Client: The target is a DUF4160 domain-containing protein from Cyanophyceae, possibly one domain of a longer chain: MPTILYIRGWRLFFYSNEGTEPIHIHAQKAEKDCKYWLNVASYEIQEAYSYNMSGKDTREVRKIILQNFDDIVEEWERVFGGQ
Client: The starting binder is an antibody Fv, with residues counted straight along each chain as shown: VH: QVQLVQSGAEVKKPGSSVKVSCKASGGTFDYYIVGWVRQAPGQGLEWVGSVLPDLDMANYARKFQGRVTITADKSSNIAYMELTSLRFEDTAVYYCARSPARLFAPPPPSSDSEMDVWGQGTTVTVSS VL: QSALTQPPSASGSPGQSVTISCTGTYNKFGGRRPVSWYQQHAGKVPKLMIFENSKRPSGVPDRFSGSKSGNTASLTVSGLQAEDEADYYCSSPYGSPLNYVFGGGTKLTVL

Backbone model:
Amino acid sequence: MPTILYIRGWRLFFYSNEGTEPIHIHAQKAEKDCKYWLNVASYEIQEAYSYNMSGKDTREVRKIILQNFDDIVEEWERVFGGQ
Amino acid sequence: QVQLVQSGAEVKKPGSSVKVSCKASGGTFDYYIVGWVRQAPGQGLEWVGSVLPDLDMANYARKFQGRVTITADKSSNIAYMELTSLRFEDTAVYYCARSPARLFAPPPPSSDSEMDVWGQGTTVTVSS
Amino acid sequence: QSALTQPPSASGSPGQSVTISCTGTYNKFGGRRPVSWYQQHAGKVPKLMIFENSKRPSGVPDRFSGSKSGNTASLTVSGLQAEDEADYYCSSPYGSPLNYVFGGGTKLTVL
């Protein structure tokens, strides 16, 4: 599974077996874990789930995902789109 | 019925700064991105920068990086754009506008879905 | 960074249809970036006419329609009326939902 981005201790990645799901990103830092859908049509993110995340953790991860929105979508499409 | 009400026109000298305010009346900036767009006389629309108040996150067009600061006060529903080291070419009408930032599911009850609301504009004139 | 290219002008007679194009330079993944269209009458604030390529806000007549194919978005104004004479701008996010770019604008003249 490729690591897309590593910022401030957060590892952003895809699972290789989830390519048939809608575009999304996983983020992990130690015991903290979350998943976000990226809606390309509306250019929005939506939390799928979070585990062991504080309010501060959630804001930090959302900033990272929003700031890198296009890069995440491009990498998803490189890995899963067309194959 | 939300309105974005901007501060009044300003006349400034080159090298000075301006701070324009944008207040949401009858609504909120919670769950919205507040963008700033300018239009010089006879010219098109130009994005200056945006703030997402919920995350204290602001992004700026490359052209303005280092000269602009965009902030928001969630408690008062006022967003601000401050532009420093003013030049004659900064003479423009400066608009604020909001766009939904759907960070939650379901959308908050107070948010206007799929609507874009603009302020009336603030004329900034830079002259000596 | 990304640029959106519009024709500088367009024209049509009352009752006709006019299409304004918006072509971006960022096309790596089939132009997935959503496009919005704004109408601006002289001396007035911009008004959102189309968002997410083809959706109309409440209060916008259905004679305004948007579409997107590949790297080109189009605004079509059918049943052209005198009050449609205005400047039209396309806009799209890039990099992040917080970042926007505008096309150079198209002046629509009703003959």

Client: Where does it sit?

Consultant: On a helix running from Arg59 to Glu77 and a neighbouring stretch from Val40 to Gln46. VH CDR-H2 faces the helix's basic end (Arg59, Arg62, Lys63), while VL CDR-L1 reaches its acidic end (Asp70, Glu74, Glu77). CDR-H3 and CDR-L3 cover the middle, around Tyr43, Ile45 and Leu66. Structures and binding verdicts alike are computed, never measured. The starting design is the first reference.

Client: First step: VH L55M + VL R33T. Explain how this pair changes binding to the target.

Consultant: It is predicted to erode binding badly, so the reference stays. In CDR-H2, Leu55 packs against Arg59, Arg62 and Lys63, and its backbone hydrogen-bonds to Lys63. In CDR-L1, Arg33 lies against Tyr43. With both swaps, the model no longer places the binder reliably. Thr33 is shorter and uncharged, which may matter more than the milder Leu-to-Met change, but the pair can't be separated.

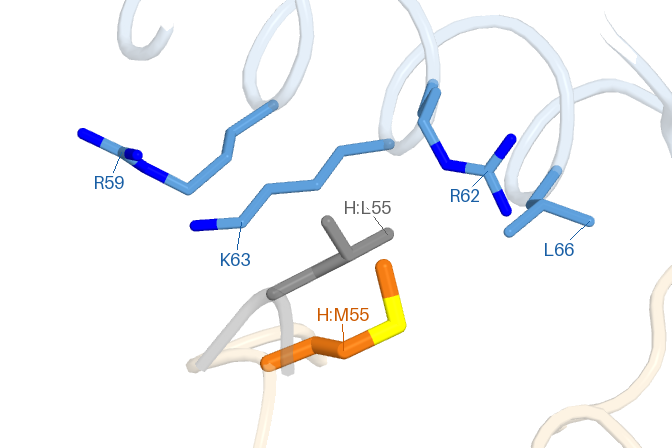
Close-up of VH L55M, with the old side chain in gray, the new one in orange and the target's Arg59, Arg62, Lys63 and Leu66 in blue. Here and below, any dashes link polar atoms that lie close in one sampled model; a bond that most other predictions lack is treated as absent in the text.

Client: Next, VH N59L + VH F104L + VL P97G. Which direction does binding move?

Consultant: Sharply downward, by prediction; the reference is unchanged. Asn59 in CDR-H2 hydrogen-bonds to Gln67, Phe104 in CDR-H3 packs on Arg62, and Pro97 in CDR-L3 touches Tyr43, Leu66 and Phe69. No trustworthy placement survives the three swaps. Leu59 cannot make a side-chain hydrogen bond, and Gly97 has no side chain to pack, so either could contribute.

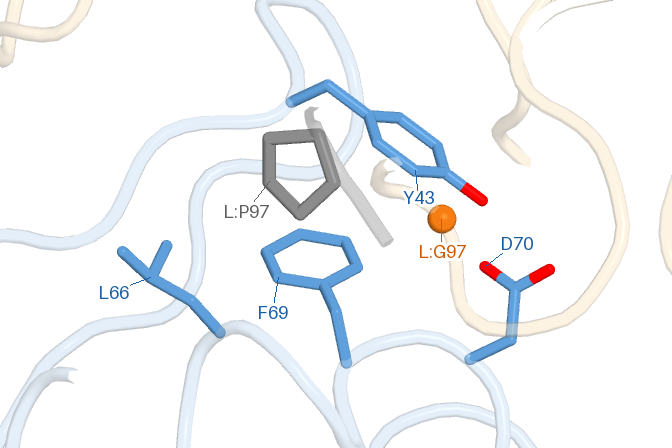
Close-up of VL P97G, the variant laid onto the earlier design's pose, with the target's Tyr43, Leu66, Phe69 and Asp70.

Client: What does VL P34Y + VL P93L do to the binder's affinity for the target?

Consultant: The prediction is that it raises it, so this pair becomes the reference. Pro34 in CDR-L1 packs on Ala41 and Tyr43; Tyr34 packs on Ala41 and Ser42 and pairs backbone to backbone with Ala41. In CDR-L3, Leu93 stays on Tyr43, as Pro93 did. Nearby, the Arg33 side chain now hydrogen-bonds to Tyr43 and to the backbone of Val40, and the VH Asp56 backbone to Lys63. In exchange, VL Glu52 loses its packing on Ala41 and Ser42, and VH Leu55 its packing on Lys63. Tyr34's larger aromatic surface may help, though Leu93 shares the credit.

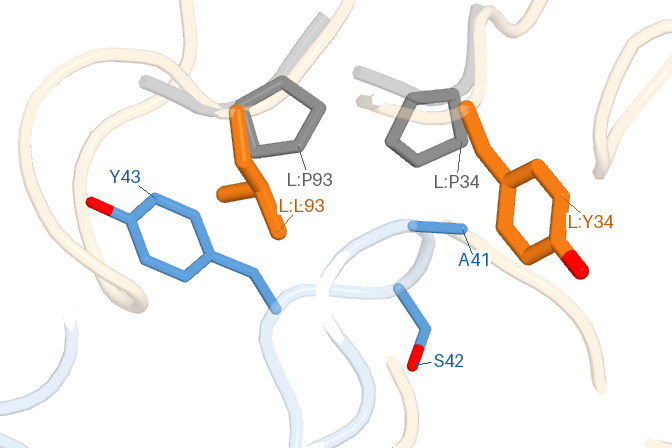
Close-up of VL P34Y and VL P93L, the old binder laid onto the new pose, with the target's Ala41, Ser42 and Tyr43.

Client: Would swapping the reference for the VH F104Y + VH A105G + VL R32S variant improve our hit against the target?

Consultant: No, a setback is predicted, and the reference stands. In CDR-H3, Tyr104 keeps Phe104's packing on Arg62 and adds Ile45, including a backbone-to-backbone hydrogen bond. Gly105 grazes Ile45 and Gln46, where Ala105 has no steady contact. In CDR-L1, Arg32 packs on Val40 and forms a salt bridge with Glu77; Ser32 only brushes Val40 and Ala41. Losing a long, charged side chain there is a plausible cause, though not an isolated one.

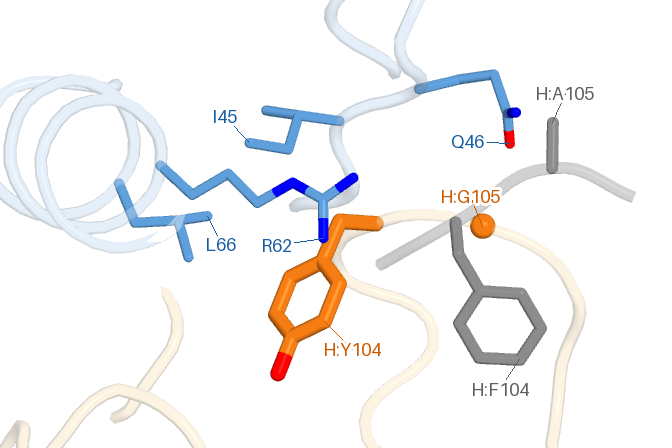
Close-up of VH F104Y and VH A105G, the old binder laid onto the new pose, with the target's Ile45, Gln46, Arg62 and Leu66.

Client: Thinking about VL L93Y + VL P97G for the binder. Worth it?

Consultant: Probably not; binding is predicted to fall a long way, and the reference holds. Both residues are in CDR-L3: Leu93 packs on Tyr43, and Pro97 on Tyr43 and Leu66. Together, Tyr93 and Gly97 leave the model without a dependable pose. Gly97 again gives up side-chain packing, a likely contributor, but Tyr93 could also be at fault.

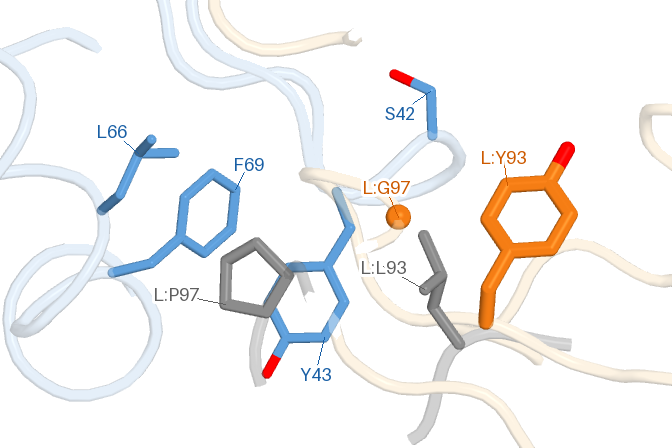
Close-up of VL P97G and VL L93Y, the variant laid onto the earlier design's pose, with the target's Ser42, Tyr43, Leu66 and Phe69.

Client: Is binding gained or reduced with VL R32K + VL Y94E + VL P97I?

Consultant: Gained, according to the prediction, and this variant becomes the reference. Lys32 gives up Arg32's salt bridge with Glu77 but keeps the packing on Val40. Glu94, like Tyr94 before it, only grazes Tyr43. Pro97's contacts with Tyr43 and Leu66 give way to Ile97's with Tyr43 and Glu44, and the VH Arg102 backbone picks up a hydrogen bond to Glu44. Ile97's bulkier greasy side chain may suit Tyr43, but the three swaps share the credit.

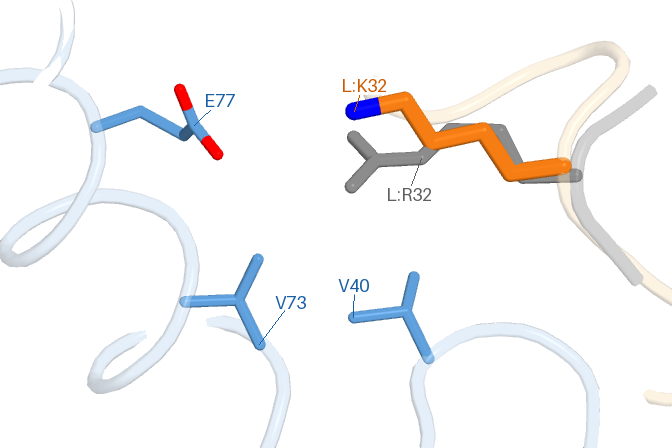
Close-up of VL R32K, with the target's Val40, Val73 and Glu77.

Client: Explain how VH D54W + VL I97S changes binding.

Consultant: It is predicted to weaken binding severely, so the reference remains. The Asp54 backbone, in CDR-H2, hydrogen-bonds to Arg59, while Ile97 packs on Tyr43 and Glu44. Neither Trp54 nor Ser97 ends up in a pose worth trusting. Trp54 is far bulkier and lacks Asp's charge, and Ser97 is small and polar; either may hurt.

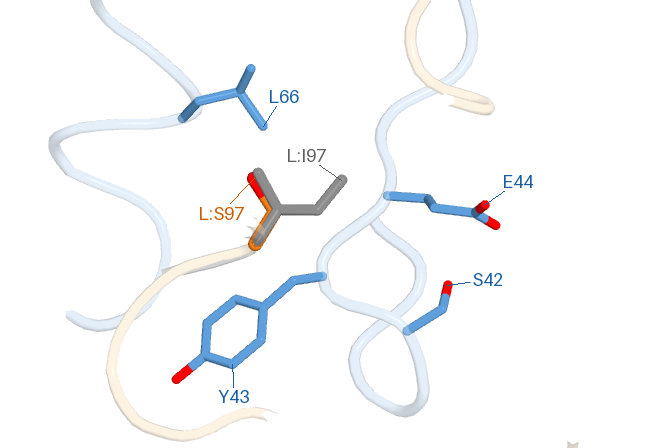
Close-up of VL I97S, with the target's Ser42, Tyr43, Glu44 and Leu66.

Client: Which direction does binding move with VH L55P + VH L103F + VH F104Y?

Consultant: Far downward in the predictions; the reference stays. Leu55 packs on Arg59 and Arg62, but Pro55 on Lys63 instead. Phe103 keeps Leu103's packing on Leu66 and adds Ile45 and Arg62, without the backbone hydrogen bond to Arg62. Tyr104 still packs on Arg62, as Phe104 does, and VL Lys28 loses Glu74. The contacts alone don't account for so large a drop; proline's rigidity in CDR-H2 is one possible factor.

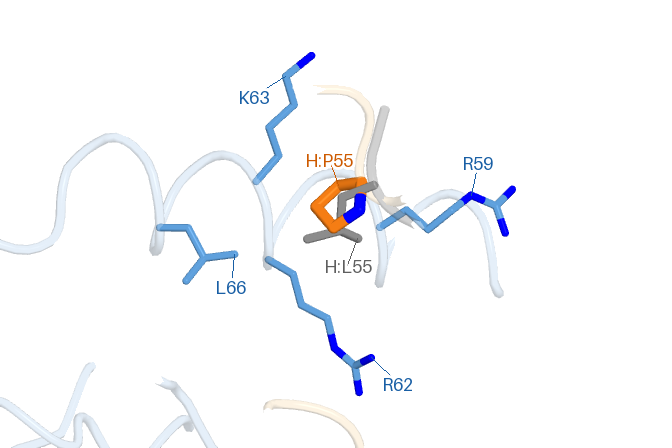
Close-up of VH L55P, with the target's Arg59, Arg62, Lys63 and Leu66.

Client: What does VH D54N + VH L103T + VL L93R do to affinity?

Consultant: Nothing meaningful; predicted affinity holds steady, and the reference is kept. Asn54 merely grazes Arg59, losing the backbone hydrogen bond, while the Leu55 backbone gains one to Lys63. Thr103 keeps its backbone bond to Arg62 and the packing on Leu66, and adds Glu44 and Ile45. Arg93 packs on Tyr43 just as Leu93 does. Small gains and losses may simply cancel.

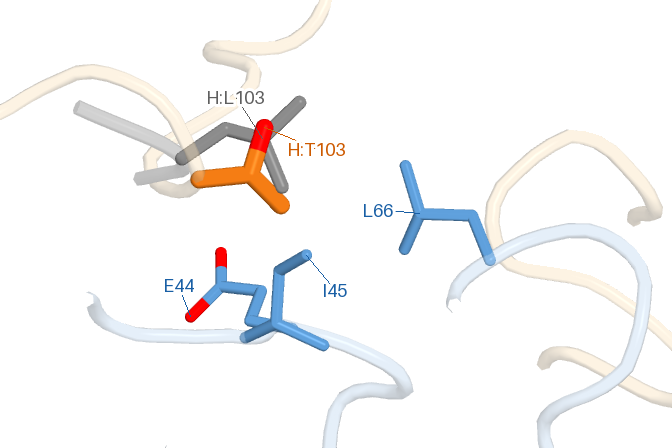
Close-up of VH L103T, with the target's Glu44, Ile45 and Leu66.

Client: Would the VH D56G + VL R33I + VL I97L variant improve on the reference?

Consultant: No, the prediction is a major setback, and the reference stands. Asp56 forms a salt bridge with Arg59, and its backbone hydrogen-bonds to Lys63. Arg33 forms a salt bridge with Asp70, packs on and hydrogen-bonds to Tyr43, and reaches the backbone of Val40. Ile97 packs on Tyr43 and Glu44. After the swaps, the pose can't be relied on. Removing two charged side chains that each meet an opposite charge is the likeliest reason, with Leu97's share unknown.

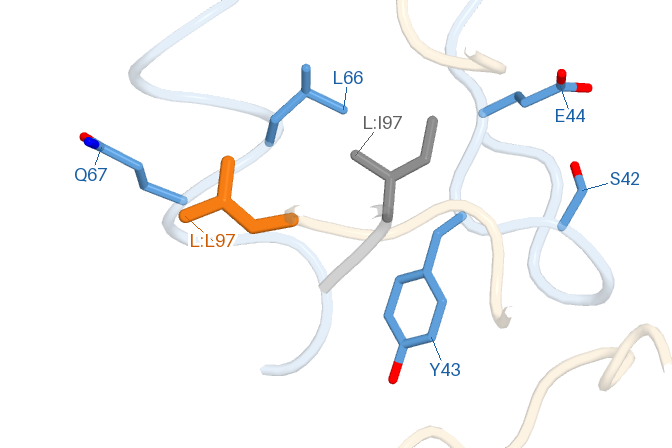
Close-up of VL I97L, the variant laid onto the earlier design's pose, with the target's Ser42, Tyr43, Glu44, Leu66 and Gln67.

Client: Thinking about VH L103V + VL Y100R. Worth it?

Consultant: Not for binding; no change is expected, and the reference carries on. Val103 packs on Ile45 and Leu66, whereas Leu103 packs on Leu66 with a backbone hydrogen bond to Arg62. At position 100 in CDR-L3, neither Tyr nor Arg has a steady target contact. Elsewhere, VH Leu55 gains packing on Lys63 as Asp56 loses its backbone bond there. Val103 remains greasy, which may be why little changes.

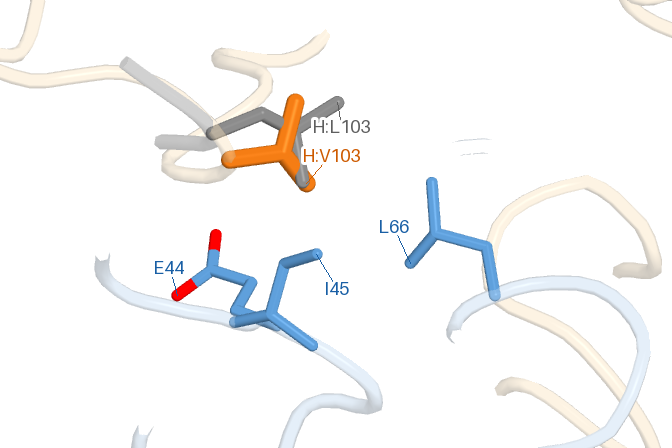
Close-up of VH L103V, with the target's Glu44, Ile45 and Leu66.

Client: And VH L103I + VL Y100R: is binding gained or reduced?

Consultant: Gained, the model predicts, and this pair is the new reference. Ile103 packs on Glu44 and Ile45, giving up Leu103's contact with Leu66 and its backbone bond to Arg62. Arg100 still has no steady contact. Only position 103 separates this variant from the previous one, so Ile is predicted to beat Val there, perhaps because it is larger. Why it should beat Leu, which is the same size, the contacts don't show.

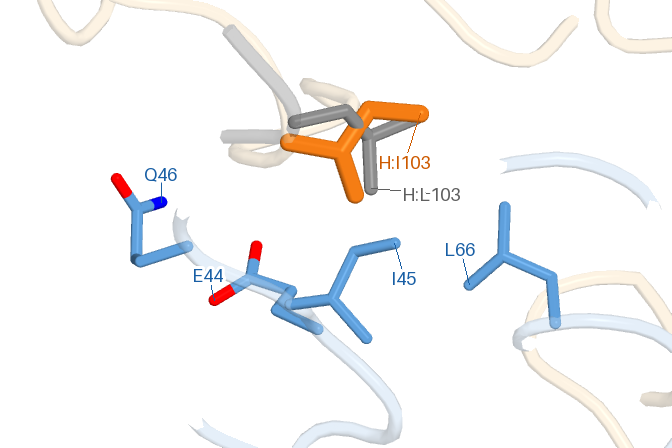
Close-up of VH L103I, with the target's Glu44, Ile45, Gln46 and Leu66.

Client: Explain how VH P100K + VH A105S changes binding.

Consultant: It is predicted to leave binding as is, so the reference does not move. Both residues are in CDR-H3. Lys100 only skims Glu44, as Pro100 does, and Ser105 lightly touches Gln46, where Ala105 has no steady contact. Such peripheral positions probably have little influence.

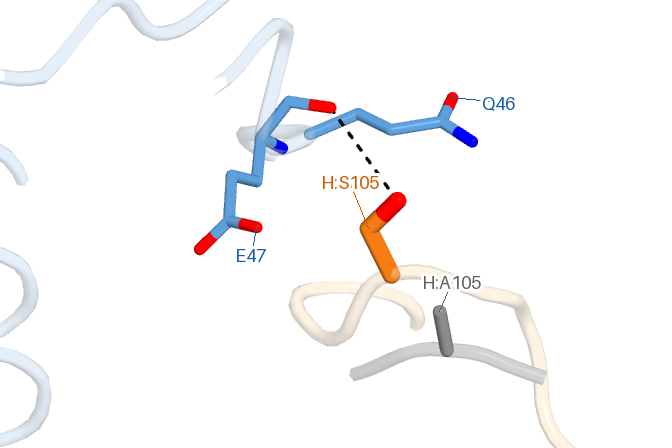
Close-up of VH A105S, with the target's Gln46 and Glu47.

Client: Which direction does binding move with VH S110P + VH D112I?

Consultant: Nowhere; the prediction stays flat, and the reference is retained. These CDR-H3 positions have no steady target contact before or after. In CDR-H2, Leu55 gains packing on Lys63 while Asp56 loses its backbone hydrogen bond to it. Distance from the target probably explains the indifference.

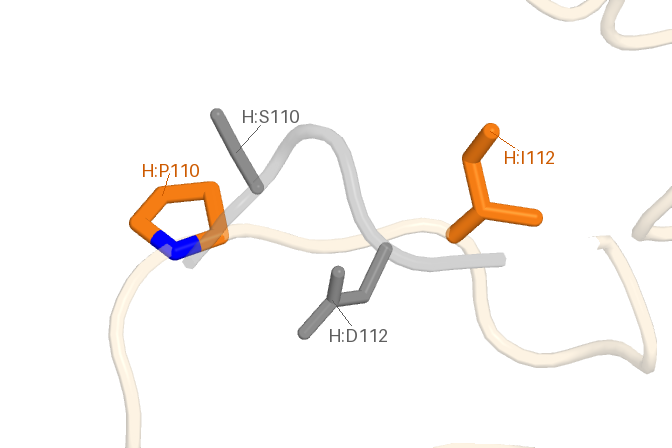
Close-up of VH S110P and VH D112I, with no target residue near enough to be drawn.

Client: What does VL Y34R + VL I97D do to affinity?

Consultant: It lowers it drastically, by prediction, and the reference is unchanged. Tyr34 packs on Ala41 and Ser42 and pairs with Ala41 through the backbone; Ile97 packs on Tyr43, Glu44 and Leu66. The variant has no credible pose. Asp97 would put a negative charge beside Glu44, a plausible source of trouble, though Arg34 may contribute too.

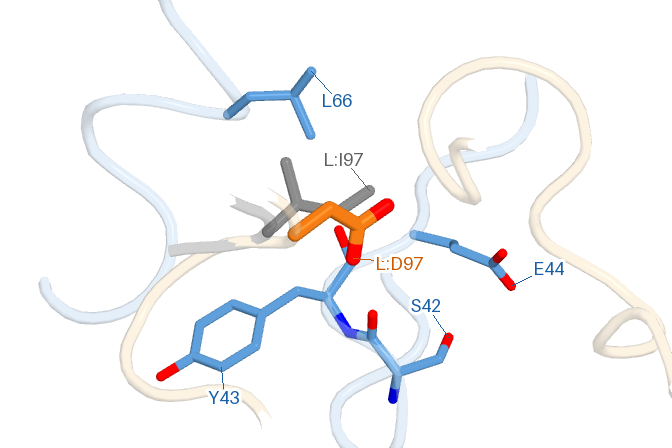
Close-up of VL I97D, the variant laid onto the earlier design's pose, with the target's Ser42, Tyr43, Glu44 and Leu66.

Client: So which design finishes as the overall best?

Consultant: The one carrying VH L103I with VL R32K + P34Y + P93L + Y94E + P97I + Y100R. It is predicted to bind far better than the starting design, with a confidently modelled interface. Its sequence: VH: QVQLVQSGAEVKKPGSSVKVSCKASGGTFDYYIVGWVRQAPGQGLEWVGSVLPDLDMANYARKFQGRVTITADKSSNIAYMELTSLRFEDTAVYYCARSPARIFAPPPPSSDSEMDVWGQGTTVTVSS VL: QSALTQPPSASGSPGQSVTISCTGTYNKFGGKRYVSWYQQHAGKVPKLMIFENSKRPSGVPDRFSGSKSGNTASLTVSGLQAEDEADYYCSSLEGSILNRVFGGGTKLTVL

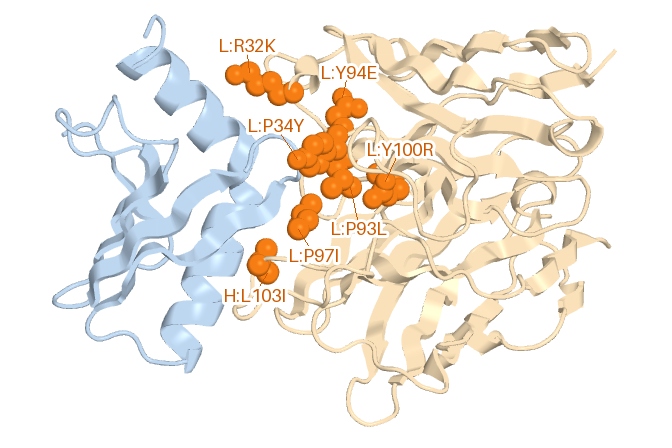
The whole final complex, target in pale blue and binder in pale orange, with the side chains that differ from the start as orange spheres.

Client: What does this target want from a binder?

Consultant: The predictions favor matching its charges at both ends and filling the middle with greasy side chains. On VL, Arg33 meets Asp70 and Tyr43, and both variants that replace it collapse, though always with other swaps. Lys28 pairs with Glu74, and position 32 seems to want a long, basic side chain: Lys serves, while Ser appears in a weaker variant. On VH, keep Asp56 near Arg59 and Lys63, and Leu55 beside them; Met55 and Pro55 occur only in failing combinations.

In the middle, VL position 97 favors Ile against Tyr43, Glu44 and Leu66. Gly, Ser, Leu and Asp there all accompany steep predicted losses, never alone. Tyr34 suits Ala41 and Ser42. VH position 103 tolerates Leu, Val and Thr, with Ile favored; Phe appears only in a poor combination. VL position 93 accepts Leu or Arg against Tyr43.

Avoid stripping away the charged contacts, or putting tiny, polar or acidic residues at VL position 97. VH positions 100, 110 and 112 look like places for changes made for other reasons, since the swaps tried there leave predicted binding flat.